Researcher: The target is the bacterial protein sporulation initiation phosphotransferase F, with this sequence: MDAKDHNNPELFTASDVARFCQVDLKTIHNWADKGEIRHFRTPGRHLRFRRLDVLDFLRKYGYPIPEVLRLGKPKVVAVDEDANVLAALRRVLTRRFELTTFQDSFDALVAVGNLQPDAIILDVKTSGLDGLRLLERLKSIEATAHIRSIVYSGHEDMRKPALEAGAYDFILKGEVSELRDSLERLMGLDRT

The starting design is a 64-residue minibinder: MPKEYEGKSLEELKEIAREYLEKVSGLITGFIKRYLEENIKESDDPDLVAYLARQLRKHYEASQ

The predicted pose of the binder on its target:
Amino acid sequence: MDAKDHNNPELFTASDVARFCQVDLKTIHNWADKGEIRHFRTPGRHLRFRRLDVLDFLRKYGYPIPEVLRLGKPKVVAVDEDANVLAALRRVLTRRFELTTFQDSFDALVAVGNLQPDAIILDVKTSGLDGLRLLERLKSIEATAHIRSIVYSGHEDMRKPALEAGAYDFILKGEVSELRDSLERLMGLDRT
Amino acid sequence: MPKEYEGKSLEELKEIAREYLEKVSGLITGFIKRYLEENIKESDDPDLVAYLARQLRKHYEASQ
Repeated sequence: MDAKDHNNPELFTASDVARFCQVDLKTIHNWADKGEIRHFRTPGRHLRFRRLDVLDFLRKYGYPIPEVLRLGKPKVVAVDEDANVLAALRRVLTRRFELTTFQDSFDALVAVGNLQPDAIILDVKTSGLDGLRLLERLKSIEATAHIRSIVYSGHEDMRKPALEAGAYDFILKGEVSELRDSLERLMGLDRT
Repeated sequence: MPKEYEGKSLEELKEIAREYLEKVSGLITGFIKRYLEENIKESDDPDLVAYLARQLRKHYEASQ
């Protein structure tokens, strides 16, 4: 388990989440046991919560978002065979995000295991790999279920299948500011 | 279709892809390996399987 430094933690304890929600620790344990918030347990059986899972819970139930969930630059992988698309994403996203780009979806797939990104941006009709099947697999496997996905595609007919496969959002290519805004909302970096 | 794989049946291509997947299994995570196994197994598209075989070979050779 590899946590970032104290100023930008990747993992939170039940005590942290109890403080964010202003409830007792027992309430957090009950919520975790009921599946209300995604978690895992250490070998010592202590609850751990990933940053984006905590953020999702707080937003779903209307809790304020503490500043600690907004620190640092989230890691993002973007995959698109078009180098011009990737260049546009770099120009727009690298102020707020640690962006790694790939033109080949196979290279990106291999890299995901080592990079452990917070999010992946992909086109579902890239060469070689079935992007919708990839999304479904990432969601079904405990080791990668925390990776969120945004589909950035020129094919509007793929919107519904992408969302059904578990994508956080679908953005039509050319709408790069909408993609940035969606990613910022996903990461809790939006202005509210 | 890569030139080195022209004329091969879908099943021959699947065998090649699985062979290289095993050769790179120590270089990739288990969930990636399982994802690729399922894509190879379930595919009816020889061009996809040949692409996977080529990419897996490329990664194996780069690791040597």

How does it sit on the target?

Modeller: It lays its second and third helices across a largely hydrophobic patch. From the second, F31 rests against the target's G113, I141, A143 and T144, while I32, Y35 and L36 gather around target L109. Binder E38 forms a salt bridge with target R137. From the third, Y51 and Q55 hydrogen-bond to target D104, and Q55, L56 and H59 surround target F106. The binder's loop residues I28 and T29 touch target V110 and G113, respectively. Every structure and every change in binding here is a computed prediction, unconfirmed by measurement.

Researcher: Should the first candidate, E38D+Q55Y, be considered a downgrade from the starting design?

Modeller: Yes, a predicted downgrade. The candidate has no reliable pose, so its new contacts are unknown. E38D shortens the acid that reaches target R137, and Q55Y puts a bulky ring where an amide bonds to target D104 and lies against F106. Either could be responsible, and the starting design remains the working design.

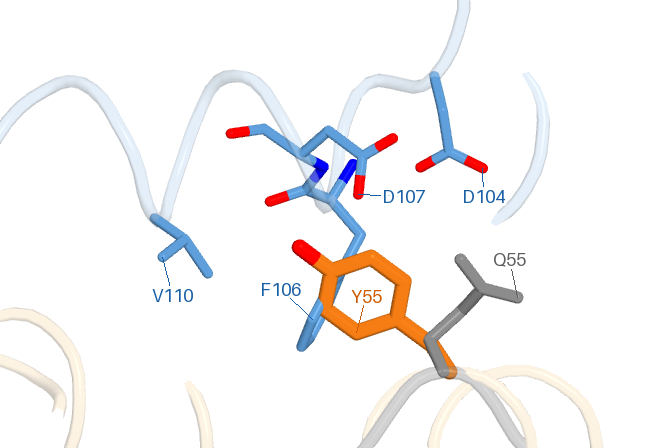
Q55Y overlaid on the earlier pose near target D104, F106, D107 and V110, with the old side chain gray, the new one orange and target residues blue. The close-ups each come from a single predicted structure, whose polar contacts are dashed; the text follows the consensus of the predictions, so the two can differ.

Researcher: Would the binder bind better or worse after Y51H?

Modeller: Far worse, the prediction says, and the binder no longer settles into a convincing pose. The tyrosine hydrogen-bonds to target D104 and lies against G128. Histidine is also aromatic and can hydrogen-bond, but it is shorter, so it probably cannot make both contacts. Y51 stays.

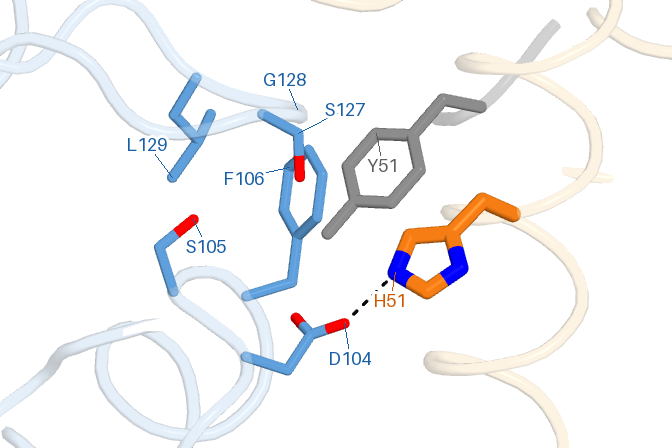
Y51H beside target D104, S105, F106 and G128.

Researcher: Does E38S hurt binding?

Modeller: No, predicted binding is essentially unchanged. Serine gives up the salt bridge to target R137 and makes no lasting contact of its own. That suggests the bridge adds little, as is common for charge pairs exposed to water. With nothing gained, the working design keeps E38.

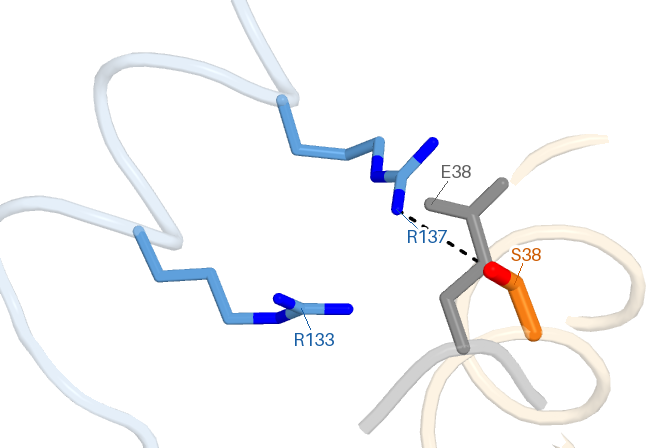
E38S near target R133 and R137.

Researcher: If you tried Y51A, what would you anticipate for binding?

Modeller: A predicted decline, again without a dependable pose. A methyl group can neither hydrogen-bond to target D104 nor cover G128 as a ring does. Since histidine also fares badly, the position seems to need tyrosine's particular reach and chemistry. The edit is dropped.

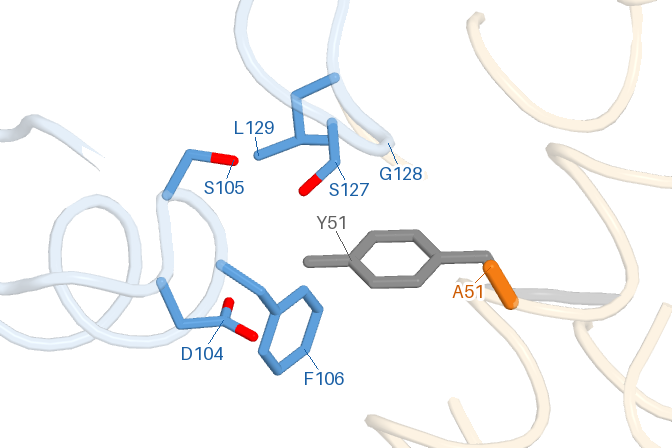
Y51A overlaid on the earlier pose near target D104, F106 and G128.

Researcher: Would E42F bind more weakly than the working design, or more strongly?

Modeller: Probably neither; the two are predicted to be roughly equal. Glutamate only grazes target R137, and phenylalanine finds no stable partner. Elsewhere, binder I28 loses touch with target V110. A hydrophobic ring presumably helps only when it has a surface to bury against, so E42 stays.

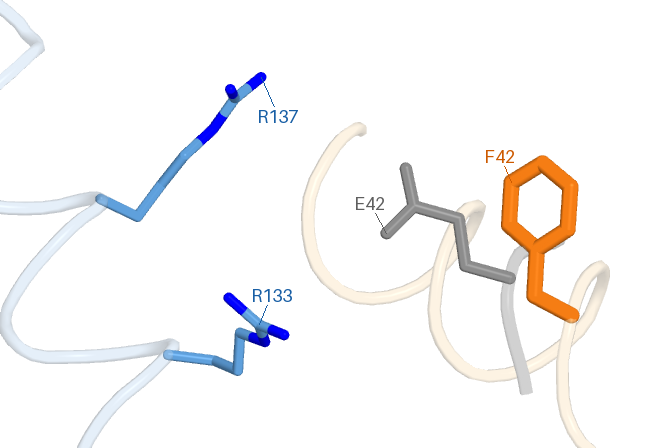
E42F near target R133 and R137.

Researcher: Is E38D by itself a downgrade?

Modeller: No, essentially a lateral move in the prediction. Aspartate keeps the salt bridge to target R137. Binder F31 picks up target L138 and binder Y35 picks up L129, but binder R34 comes close to the like charge of R137, and I28 slips off target V110. The edit is not kept. Its neutrality points to Q55Y as the likelier problem in the earlier pair, though that edit is never seen alone.

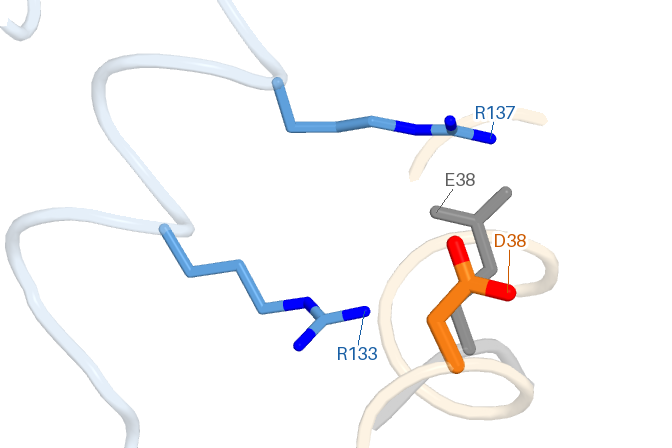
E38D near target R133 and R137.

Researcher: Would binding be better or worse after Y35F+L56F?

Modeller: Worse, by the prediction, with no trustworthy pose to inspect. Y35F removes the hydroxyl from a ring lying against target L109 and R137. L56F enlarges a side chain already in contact with target F106. A lost polar group and crowding are both possible causes, and the pair cannot separate them. Neither edit goes forward.

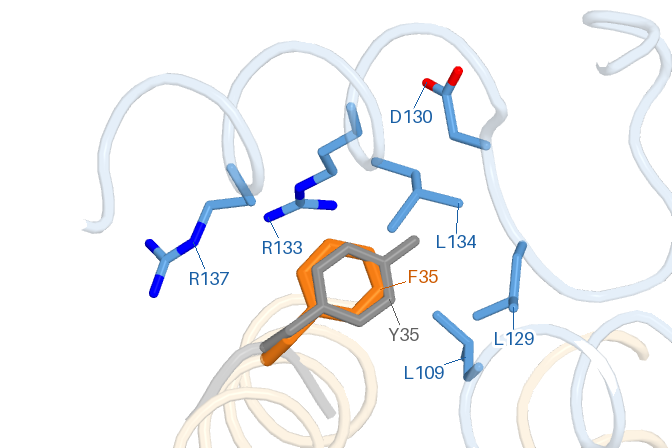
Y35F near target L109, R133, L134 and R137.

Researcher: Does I28Y hurt binding?

Modeller: No, the computed binding is about the same. Tyrosine rests on target V110 just as isoleucine does, and binder I32 now touches V110 too. This loop position seems able to take a larger residue without profiting from it. The working design keeps I28.

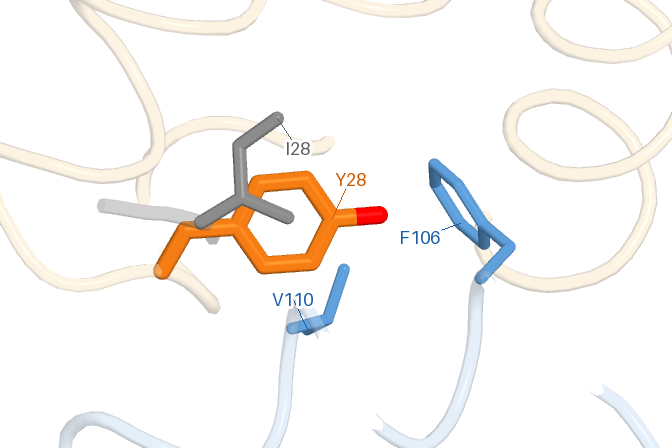
I28Y beside target F106 and V110.

Researcher: What would you anticipate from Y35F alone?

Modeller: Essentially no change in predicted binding. Phenylalanine keeps the contacts with target L109 and R137, so in this design the ring appears to matter more than the hydroxyl. That shifts suspicion for the earlier pair toward L56F, perhaps through crowding at target F106. Y35 stays.

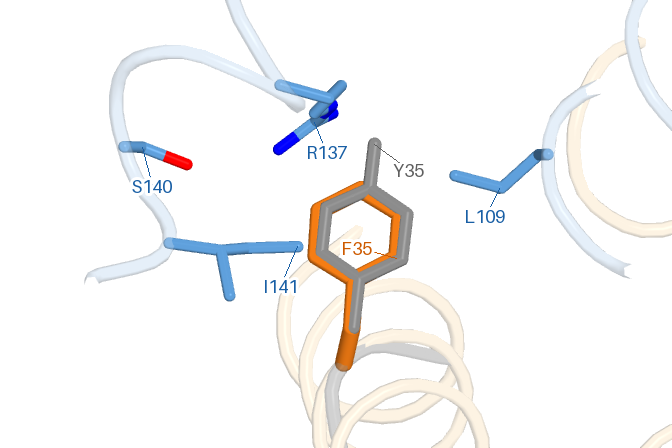
Y35F, with the old binder overlaid on the new pose, near target L109, R137, S140 and I141.

Researcher: Would K58R+H59Y bind more weakly or more strongly?

Modeller: More strongly, most likely, according to the prediction. Lysine at 58 has no lasting contact, whereas arginine forms a salt bridge with target D107, plausibly helped by its broad, hydrogen-bonding guanidinium group. Tyrosine at 59 lies on target F106 and V110 as histidine does, but offers those nonpolar residues a larger, less polar ring. The credit cannot be divided between the edits, and both enter the working design.

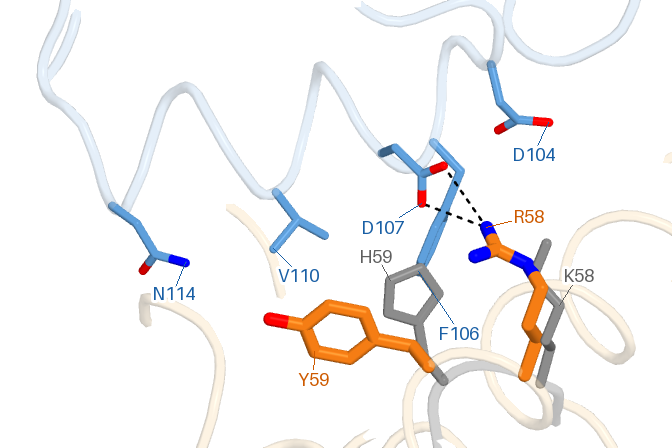
K58R+H59Y near target F106, D107 and V110.

Researcher: Should K41E be considered a downgrade from that working design?

Modeller: No, it is a predicted upgrade. Neither lysine nor glutamate holds a contact with the target, so the contacts do not explain it. Reversing the charge might suit the target's R133 and R137 at long range, or suit the binder's own helix, but those are guesses. K41E is carried forward.

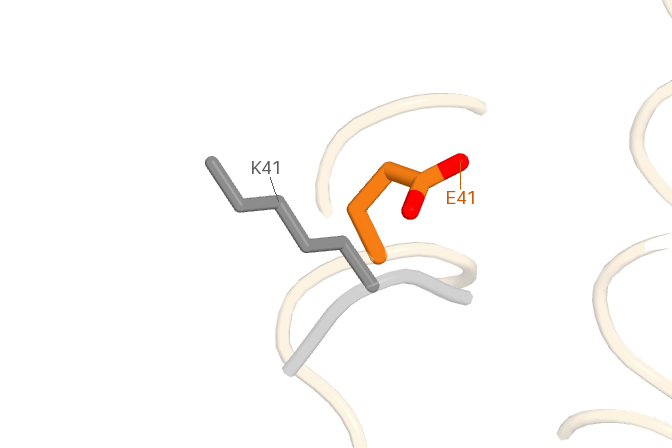
K41E, with no target residue close enough to draw.

Researcher: Would the binder do better or worse after N39I?

Modeller: Better, in the prediction. Asparagine and isoleucine both only brush target L129, so no new contact accounts for the gain. A nonpolar side chain may be a better neighbour for leucine, and isoleucine is generally more comfortable in a helix than asparagine. N39I joins the working design.

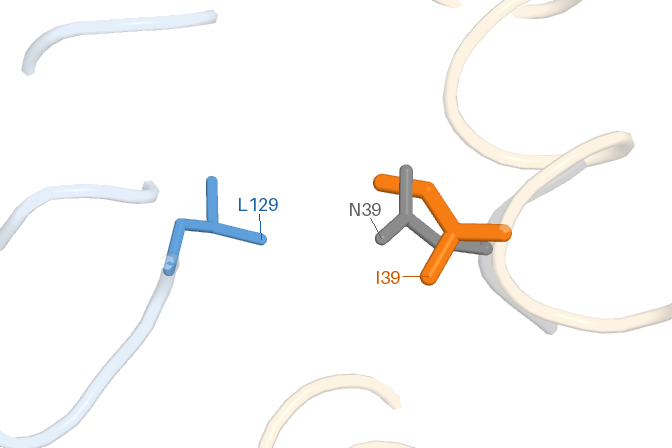
N39I beside target L129.

Researcher: Does F31W hurt binding?

Modeller: No, it is predicted to help. Phenylalanine touches the target's G113, I141, A143 and T144. Tryptophan keeps I141 and T144 and trades the others for L109, V112, R137 and L138, which suggests that its larger ring fills the hydrophobic hollow between these target helices more fully. Binder Y35 also gains contact with target R133 and a hydrogen bond to the backbone of L134. The binder's I28 and L36 lose target V110 and F106, respectively, but the balance is favorable and F31W is kept.

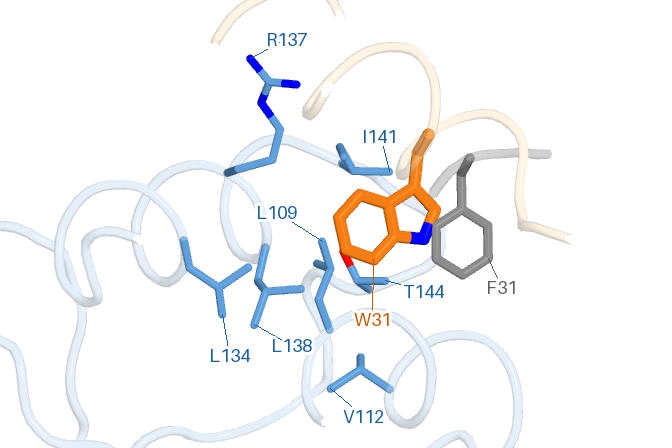
F31W among target L109, V112, R137, L138, I141 and T144.

Researcher: If you tried Y60W, what would you anticipate?

Modeller: Essentially no predicted change. Although position 60 is next to the binder's Y59, neither tyrosine nor tryptophan engages the target steadily from there. A bigger ring apparently has nothing to fill, so Y60 stays.

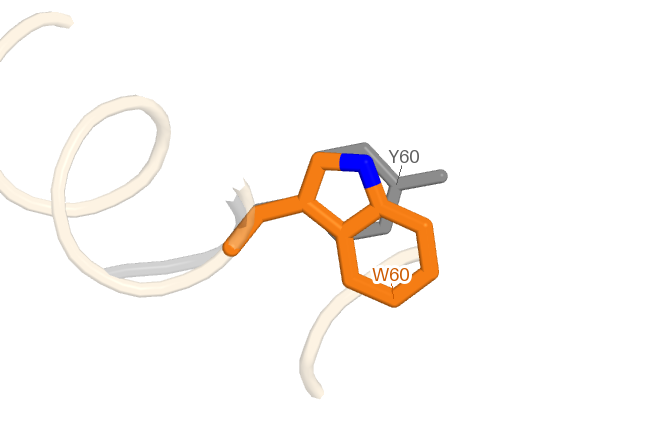
Y60W, with no target residue close enough to draw.

Researcher: Would I32D bind more weakly than the working design, or more strongly?

Modeller: Far more weakly, the prediction indicates, and no credible pose emerges. Isoleucine sits against target L109 in the middle of the hydrophobic patch. Aspartate would remove that packing and put a charge in nonpolar surroundings, where shedding its water is costly. That is the likely cause, and I32 stays.

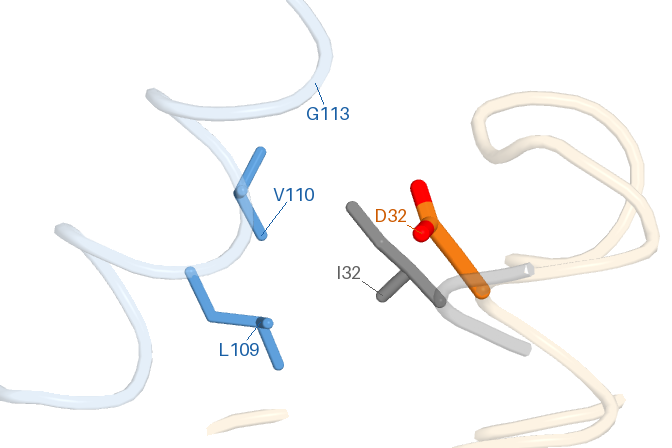
I32D overlaid on the earlier pose near target L109, V110 and G113.

Researcher: Is Y51N a downgrade?

Modeller: Yes, a large predicted downgrade. In the working design, Y51 hydrogen-bonds to target D104, S105 and the backbone of F106, and lies against D104, F106 and G128. Asparagine merely skims target S127 and G128. Binder L36 regains target F106, which evidently does not compensate. Like histidine and alanine, asparagine seems too short to stand in for tyrosine, so the edit is not kept.

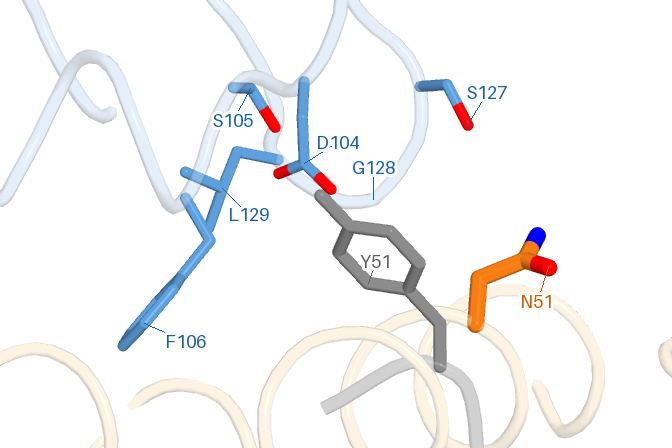
Y51N near target D104, S105, F106, S127 and G128.

Researcher: Which design comes out best overall?

Modeller: The working design carrying F31W+N39I+K41E+K58R+H59Y. It is predicted to bind far better than the start, and its interface is modelled with confidence. In that model, binder I39 lies against target R133, and binder E42 forms a salt bridge with the same arginine. Its sequence is: MPKEYEGKSLEELKEIAREYLEKVSGLITGWIKRYLEEIIEESDDPDLVAYLARQLRRYYEASQ

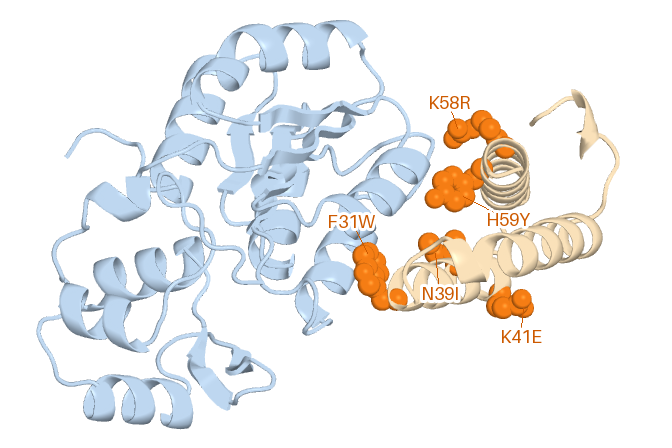
The whole final complex, with the target pale blue, the binder pale orange and the side chains that differ from the start as orange spheres.

Researcher: What does this target want from a binder?

Modeller: The predictions favor a hydrophobic centre over the target's L109 and F106, with polar contacts around it. On the binder's second helix, that means tryptophan at 31 to fill the hollow by target V112, L138 and I141, nonpolar I32 and L36 against L109, and an aromatic ring at 35. Tyrosine is the cautious choice there, since phenylalanine is only compared before Y35 gains its backbone hydrogen bond. Isoleucine at 39 and glutamate at 41 are also favored, for less certain reasons.

On the third helix, the predictions favor tyrosine at 51, reaching the target's D104 to F106 stretch, with Q55 and L56 beside F106. R58 and Y59 are favored as a pair, meeting target D107, F106 and V110.

They argue against a charge like aspartate at 32, shorter side chains at 51 and, more tentatively, bulky rings at 55 or 56. Position 38 appears tolerant despite its salt bridge, and larger rings at 28, 42 or 60 bring no predicted gain. Added bulk seems to pay only where the target has a nonpolar surface and room to receive it.